Side-chain edits in a nanobody against putative caspase recruitment domain-containing protein 17P

The target, putative caspase recruitment domain-containing protein 17P: MADKVLKEKRKQFIRSVGEGTINGLLGELLETRVLSQEEIEIVKCENATVMDKARALLDSVIRKGAPACQICITYICEEDSHLAGTLGLSAGPTSGNHLTTQDSQIVLPS

The starting nanobody: DVQLVESGGGLVQPGGSLRLSCAASGFLFKYFLNGWFRQAPGKEREFIGAISPLGGSTYYAVSEKGRFTISRDNSKNTLYLQMNSLRPEDTAVYYCAAGMATGGGPFSREVYNYWGQGTLVTVSS

Modelled complex:
Amino acid sequence: MADKVLKEKRKQFIRSVGEGTINGLLGELLETRVLSQEEIEIVKCENATVMDKARALLDSVIRKGAPACQICITYICEEDSHLAGTLGLSAGPTSGNHLTTQDSQIVLPS
Amino acid sequence: DVQLVESGGGLVQPGGSLRLSCAASGFLFKYFLNGWFRQAPGKEREFIGAISPLGGSTYYAVSEKGRFTISRDNSKNTLYLQMNSLRPEDTAVYYCAAGMATGGGPFSREVYNYWGQGTLVTVSS
């Protein structure tokens, strides 16, 4: 479950995330209506450091539940591949012989 | 509450086509790994294919050999499976699923956290 993943990665997220990714996440969470404009402003305006903003953001999202947490994970994996790698969130295809991307075929064990 | 509901199953003749739909509520498909699986009587649930979050990539099991196409309509929050050139061995209950794309790739059941109840497809003369 996505909320468990973010809980497990909380400390590393806070230490590793940049302000650009925080601002991008806040934008995505507003667009999807996970966070209100007021909640966005609290994260931005009541937290002086990047690390404090990261704490406020992550704890707010975890409180909203697993679907909200998934939005964060997907954003990180697609928009901040370095952070995704640092957190162990990258999910690629299994190597070589068993998966195809869009224009190929892969045999998968069931 | 999170729900997935499949529809579009039914009886179809060999060589025919069928389009399955999966409607989601309580979450947005585009942020999840989306997959289709099927289960024939007495068999294990089998991976058919998946589409990555935000629509970047699709993955297919080689067993369907290009007969099936996965697509997603984010404005309707709906996942589709287009099935062509159907054969009697395609008879199964078809399930849609959503999950995280971490830890094992799209073929593993363990990465999917949400499952529909399934829709029956019967391919018979």
């Amino acid at each position: 479950m996505a909320d468990k993943v973010l809980k497990e990665k909380r400390k590393q997220f806070i230490r590793s995330v940049g302000e650009g990714t925080i601002n991008g996440l806040l934008g995505e969470l507003l667009e999807t209506r996970v966070l209100s404009q007021e909640e966005i402003e609290i994260v931005k305006c009541e937290n002086a450091t990047v690390m404090d903003k990261a704490r406020a953001l992550l704890d707010s999202v975890i409180r909203k539940g697993a679907p909200a947490c998934q939005i964060c994970i997907t954003y990180i994996c697609e928009e901040d591949s370095h952070l995704a790698g640092t957190l162990g969130l990258s999910a690629g295809p299994t190597s070589g012989n068993h998966l195809t991307t869009q224009d190929s075929q892969i045999v998968l064990p069931s | 509450d999170v729900q997935l509901v499949e529809s579009g199953g039914g009886l179809v003749q060999p060589g025919g086509s069928l389009r399955l739909s999966c409607a989601a509520s309580g979450f947005l498909f585009k942020y999840f790994l989306n997959g289709w699986f099927r289960q024939a009587p007495g068999k294990e649930r089998e991976f058919i294919g998946a589409i990555s979050p935000l629509g970047g990539s699709t993955y297919y099991a080689v067993s369907e050999k290009g007969r099936f196409t996965i697509s997603r309509d984010n404005s309707k929050n709906t996942l589709y499976l287009q099935m062509n050139s159907l054969r009697p061995e395609d008879t199964a209950v078809y399930y849609c699923a959503a999950g995280m794309a971490t830890g094992g790739g799209p073929f593993s059941r363990e990465v999917y956290n949400y499952w529909g109840q399934g829709t029956l497809v019967t391919v018979s003369s």

The site combines a helical surface of the target with loops and an extended tail. In the starting design, the binder's CDR1 lies against the helices around target Glu28, Pro67 and Thr74. CDR2 reaches from those helices to the tail near target Gln102, while CDR3 meets the target's N-terminus, Leu89 and Leu99. Numbering is sequential along each chain, not by an antibody scheme. Every structure and outcome here is a computed prediction, and none comes from an experiment.

The first variant makes the edits F107D and N113D in CDR3, where Phe107 rests on target Leu99 and Asn113 on target Met1. It ranks better and becomes the working design. Asp107 now lies against target Leu108, Asp113 adds a hydrogen bond to the backbone of Met1, and binder residues 58 to 60 gain contacts along the tail. The added hydrogen bonding may help, but neither edit can be credited alone.

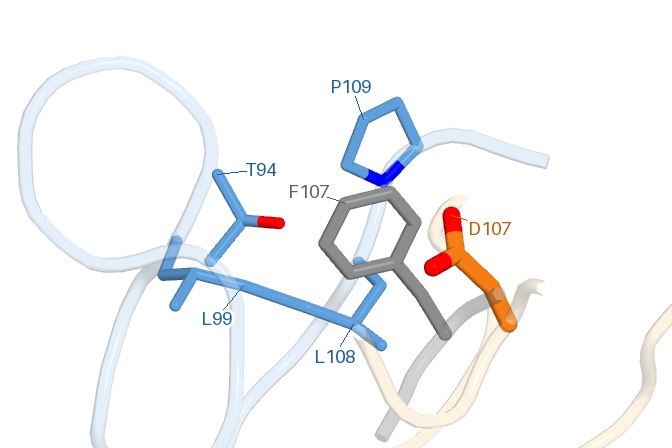
F107D near target Thr94, Leu99, Leu108 and Pro109, with the old side chain gray, the new one orange and target residues blue. Each close-up shows one of several predicted models, with close polar atoms joined by dashes; some don't hold up in repeat predictions, and the text doesn't count them.

Next come F32H, T58Q and D113W. Binder Phe32 touches target Pro67 and Gln70, Thr58 pairs its backbone with target Ile106, and Asp113 bonds to target Met1. The variant comes out far behind in the prediction. No reliable pose emerges, so it is only an inference that the more polar ring at 32 or the bulk at 113 fits poorly.

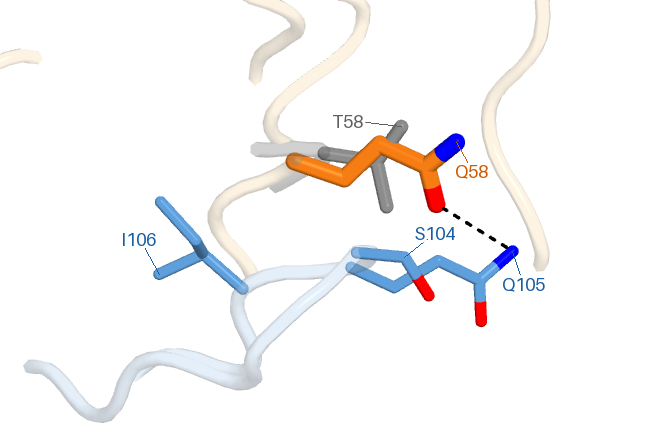
T58Q beside target Ser104, Gln105 and Ile106.

G104S and G105S replace two CDR3 glycines that have no steady contact with the target. Predicted binding is essentially unchanged, and the glycines stay. The serines graze the target loop from Gly92 to Ser95, while the pose shifts and loses the backbone bond to target Ile106. Such light contacts probably offer little.

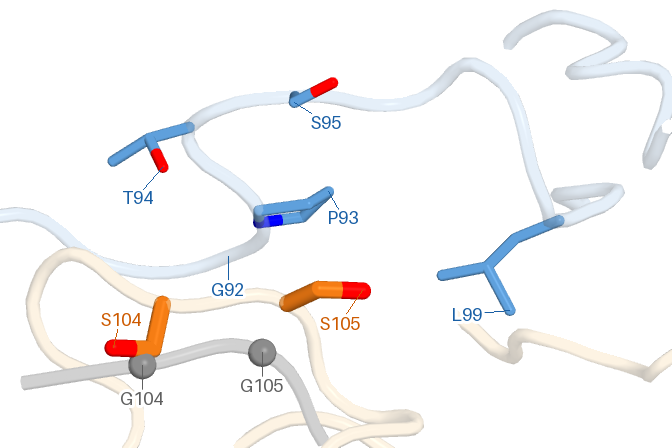
G104S and G105S beside target Gly92, Pro93, Thr94, Ser95 and Leu99.

Y31S and L54S shorten two side chains facing the helices. Binder Tyr31 hydrogen-bonds to target Glu28, packs against Glu28, Thr32, Ile71 and Thr74, and bonds through its backbone to Gln70 and Thr74. Binder Leu54 rests on target Thr74 and Glu78. The pair ranks far worse, and the nanobody cannot be placed with confidence. Two serines presumably leave much of this surface uncovered.

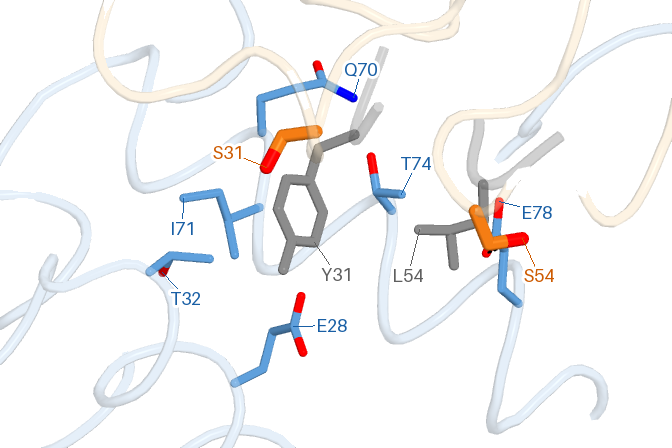
Y31S and L54S with target Glu28, Thr32, Gln70, Ile71, Thr74 and Glu78.

Y31T changes only the tyrosine that lies between target Glu28 and Ile71. Predicted binding is greatly reduced, again without a dependable pose, so losing this one side chain is enough. Threonine retains a hydroxyl, but it is probably too short to reach Glu28 or fill the ring's space.

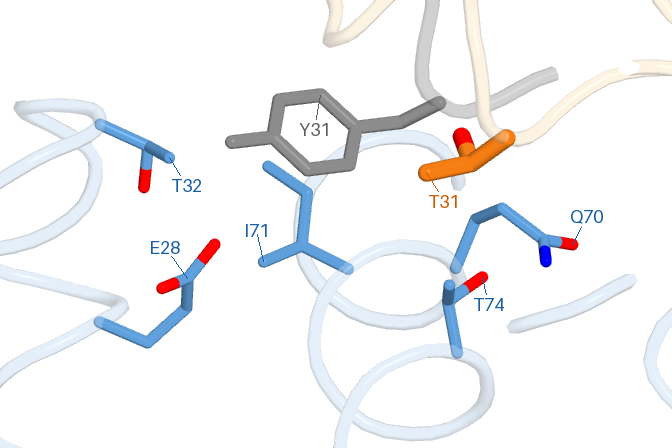
Y31T among target Glu28, Thr32, Gln70, Ile71 and Thr74.

F27L alters the CDR1 residue that sits on target Pro67. This variant ranks far better and is carried forward. Leu27 still touches Pro67, but the tail pairs differently: binder Thr58, Tyr60 and Val62 now make backbone hydrogen bonds with target Gln102, Thr100 and His98, respectively, and the bond to Ile106 is gone. This alternating pattern is typical of neighboring beta strands. The smaller leucine may let the nanobody seat more comfortably, although its local contact does not explain the distant change.

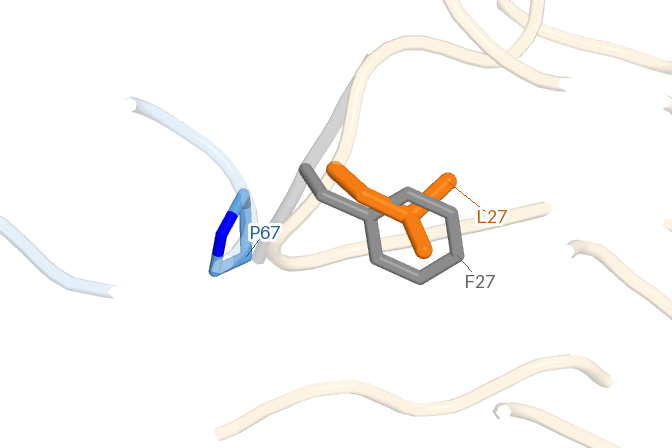
F27L against target Pro67.

T102N puts an amide where binder Thr102 leans on target Leu89. The ranking is about the same, so threonine remains. Asn102 only brushes target Gly88, Leu89 and Ser90, which suggests that close packing here contributes little.

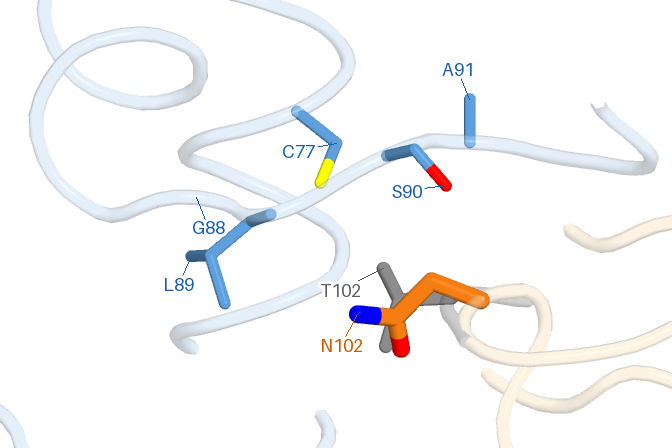
T102N near target Cys77, Gly88, Leu89, Ser90 and Ala91.

Y31R and G56A change the binder's helix-facing tyrosine and a CDR2 glycine that lightly touches target Asp103. The result falls far behind the working design, with no trustworthy pose. Arginine could in principle pair with target Glu28, but its flexible chain is probably a poor substitute for a flat ring. The alanine's effect cannot be separated.

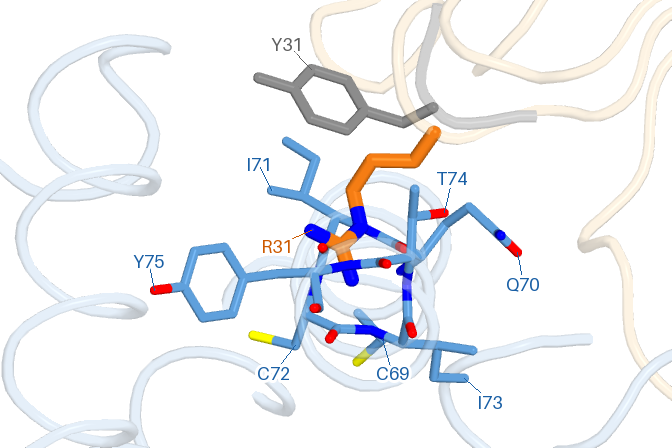
Y31R, laid onto the earlier design's pose, with target residues Cys69 through Tyr75.

A101V, G104R and Y114R all fall in CDR3. Ala101 skims target Ala91 and Gly92, Gly104 skims target Gly92 and Thr94, and Tyr114 lies on target Met1. Predicted binding drops sharply, and the pose becomes uncertain. Crowding near the loop, added positive charge and loss of the ring on Met1 are all possible causes.

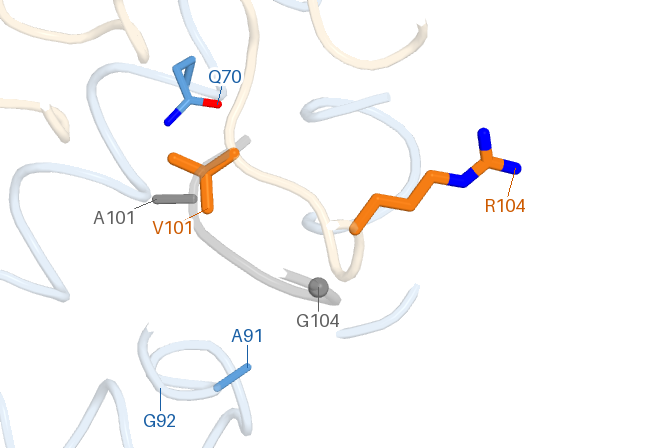
A101V and G104R near target Gln70, Ala91 and Gly92.

S57W enlarges a CDR2 serine in light contact with target Asp103. It ranks far worse. Trp57 finds target Pro93, but the pose moves, the backbone bonds to target Gln102 and Thr100 disappear, and framework Phe47 leaves target Leu99. The large indole seems to gain its contact at the expense of the strand pairing.

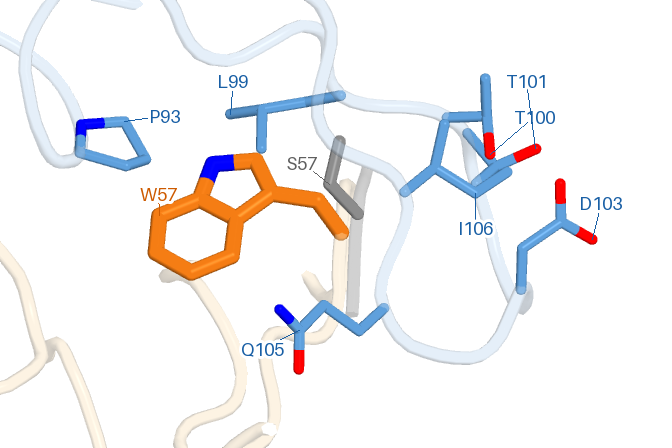
S57W with target Pro93, Leu99, Thr100, Thr101 and Asp103.

T58H and T102H replace two binder threonines, the first backbone-paired with target Gln102 and the second touching target Leu89. The variant comes out level and is not kept. His102 preserves the Leu89 contact, whereas His58 gives up the backbone bond and merely grazes the tail. That one bond appears dispensable here.

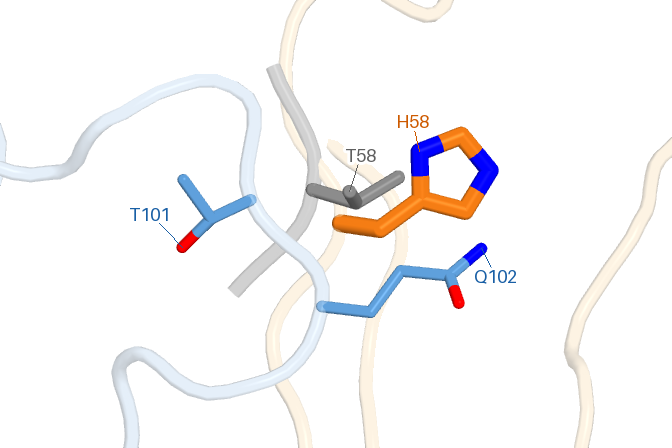
T58H beside target Thr101 and Gln102.

T102G removes the binder side chain on target Leu89, and S108P changes a serine with no steady partner. Together they rank worse. Gly102 makes a backbone bond with target Ser90 and Pro108 meets target Leu108, but the shifted pose loses the pairing with target Thr100 and Gln102. Glycine loosens a backbone and proline restricts it, so either might reshape CDR3.

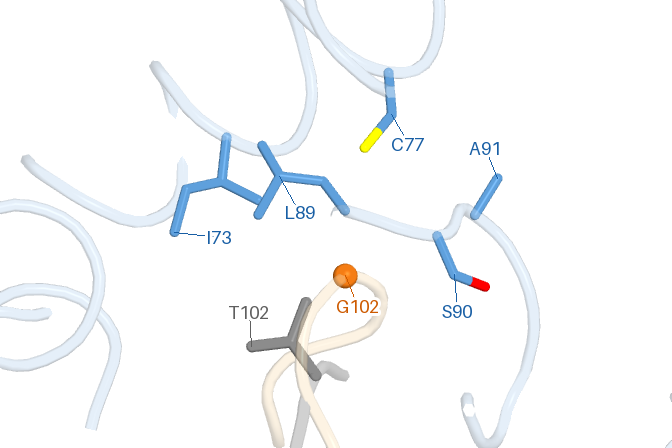
T102G near target Ile73, Cys77, Leu89, Ser90 and Ala91.

L27V and P106D change the binder residues resting on target Pro67 and Leu99, respectively. Predicted binding is reduced. Val27 keeps its contact, but Asp106 only skims Leu99 and the nearby loop, and both the bond to target Gln102 and the packing on target Leu89 are lost. A carboxylate may suit this spot less than a rigid, nonpolar proline, though the valine could share the blame.

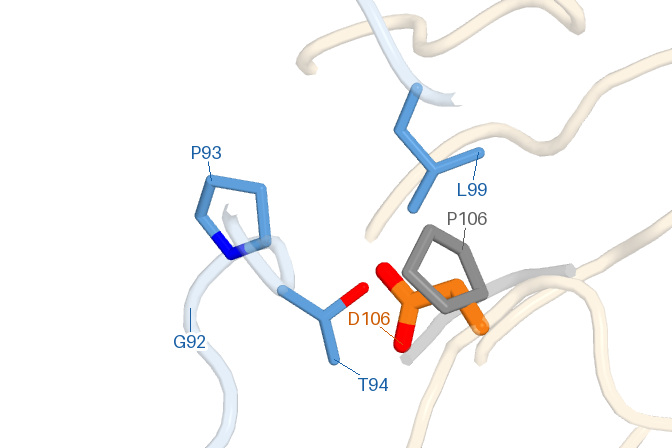
P106D with target Gly92, Pro93, Thr94 and Leu99.

Y31Q offers an amide in place of the binder's phenol beside target Glu28 and Ile71. It comes out far behind, with no convincing pose. Glutamine can donate hydrogen bonds, so that ability alone seems insufficient without the ring's shape and packing surface.

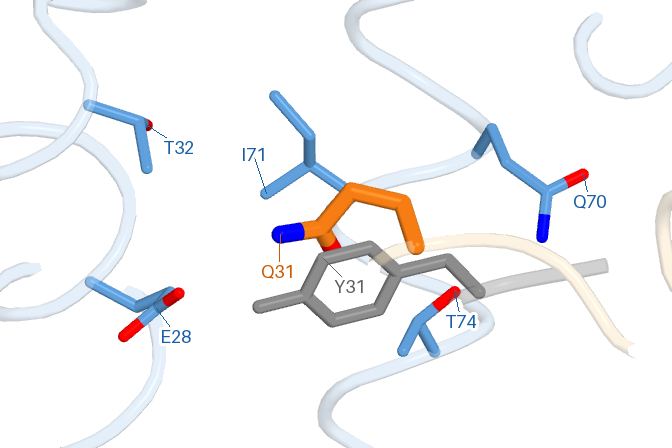
Y31Q among target Glu28, Thr32, Gln70, Ile71 and Thr74.

A101D and G103L enlarge binder Ala101, which brushes target Ala91 and Gly92, and binder Gly103, which has no lasting contact. This variant ranks worse. Neither new side chain gains a firm contact, and the pose shifts, breaking the backbone bonds to target His98 and Gln102. An unpartnered charge at 101 is one plausible cause.

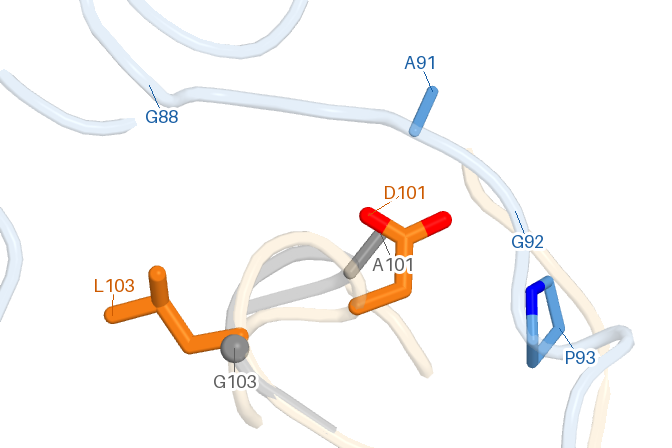
A101D and G103L near target Gly88, Ala91, Gly92 and Pro93.

Another variant combines T58Y, M100N and G103L. Binder Thr58 pairs with target Gln102, binder Met100 lies on target Met1, Ala2 and Val5, and Gly103 has no steady partner. Predicted binding is improved, and all three edits enter the working design. Tyr58 keeps the backbone bond, Asn100 packs against target Gln70, and Leu103 grazes target Val5. Tyrosine suits a strand and asparagine suits a polar neighbor, but the gain cannot be assigned to any one edit.

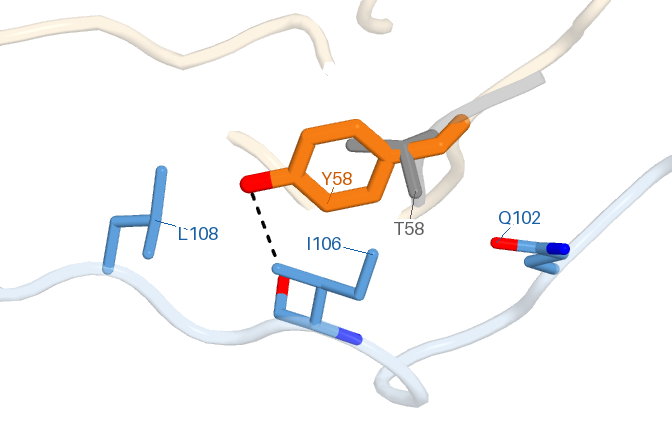
T58Y beside target Gln102, Ile106 and Leu108.

Y31H and Y58D replace two binder tyrosines, one on the helices and one paired with target Gln102. The combination ranks far worse. His31 keeps the hydrogen bonds but no longer packs on target Glu28 or Thr32, and Asp58 loses its backbone pairing as the pose moves. The smaller ring and aspartate's low preference for strands may both contribute.

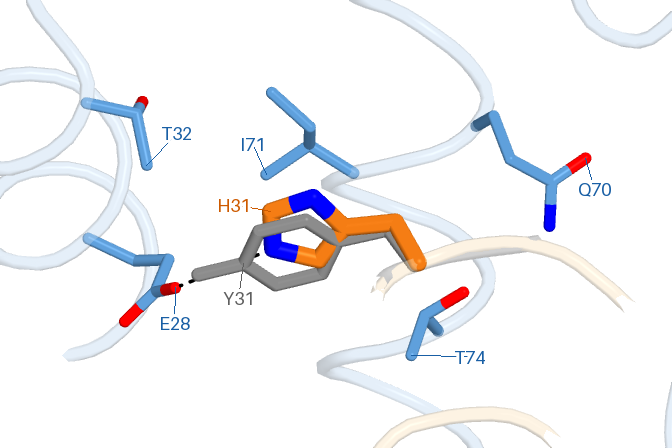
Y31H among target Glu28, Thr32, Gln70, Ile71 and Thr74.

A101I and D107N change binder Ala101, just touching target Ala91, and Asp107, which now rests on target Leu99. Predicted binding hardly changes, and neither edit is retained. Ile101 packs on target Ala91 and Gly92, Asn107 reaches target Leu108 and the backbone of Pro109, and binder Tyr58 switches partner from target Gln102 to Ser104. The tail appears to have alternative arrangements of similar merit.

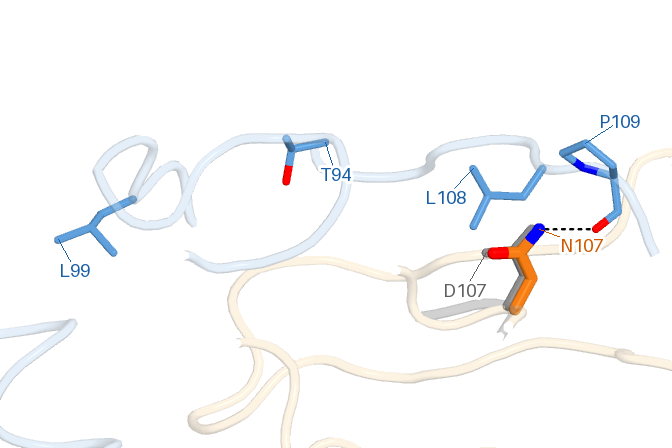
D107N near target Thr94, Leu99, Leu108 and Pro109.

L54K and A101P replace the binder leucine on target Thr74 and Glu78 and the alanine beside target Ala91. The variant ranks about level, leaving the working design in place. Lys54 forms a salt bridge with target Glu28 and still touches Thr74, while Pro101 makes only glancing contacts. The charge pair may simply offset the lost packing on Glu78 and the cost of shedding water.

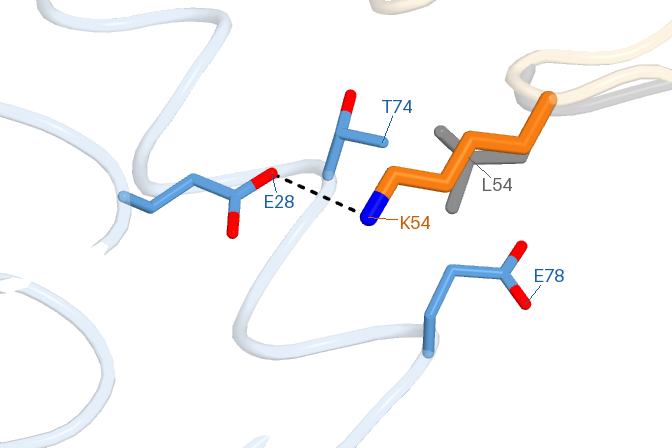
L54K with target Glu28, Thr74 and Glu78.

The best design overall carries F27L, T58Y, M100N, G103L, F107D and N113D. It ranks far better than the start, and its interface is predicted with confidence.

Its sequence: DVQLVESGGGLVQPGGSLRLSCAASGLLFKYFLNGWFRQAPGKEREFIGAISPLGGSYYYAVSEKGRFTISRDNSKNTLYLQMNSLRPEDTAVYYCAAGNATLGGPDSREVYDYWGQGTLVTVSS

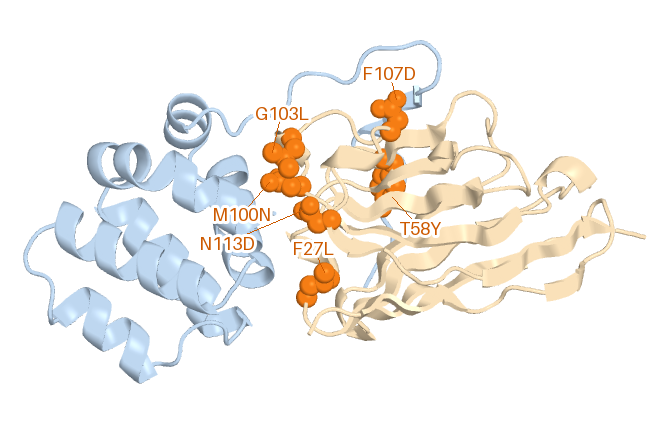
The whole final complex, with the target pale blue, the binder pale orange and the side chains that differ from the start as orange spheres.

On the target's helices, the predictions favor tyrosine at binder position 31, with its ring on target Thr32, Ile71 and Thr74 and a hydrogen bond to Glu28. Every variant lacking it ranks far worse. Against target Pro67, they favor leucine over phenylalanine at 27. Along the tail, they favor a binder segment from 56 to 62 that pairs backbone to backbone with target residues 98 to 104, with a small residue at 57 and a strand-compatible one, such as tyrosine or threonine, at 58.

The evidence in CDR3 comes mostly from combined edits and is less certain. The favored arrangement has binder Asn100 on target Gln70, Pro106 and Asp107 on target Leu99, and Asp113 and Tyr114 on target Met1. Position 102 tolerates asparagine or histidine, and CDR2 position 54 accepts lysine alongside A101P, all without predicted gain. The predictions argue against replacing Tyr31, placing tryptophan at 57, or gaining a local contact at the cost of several backbone bonds to the tail.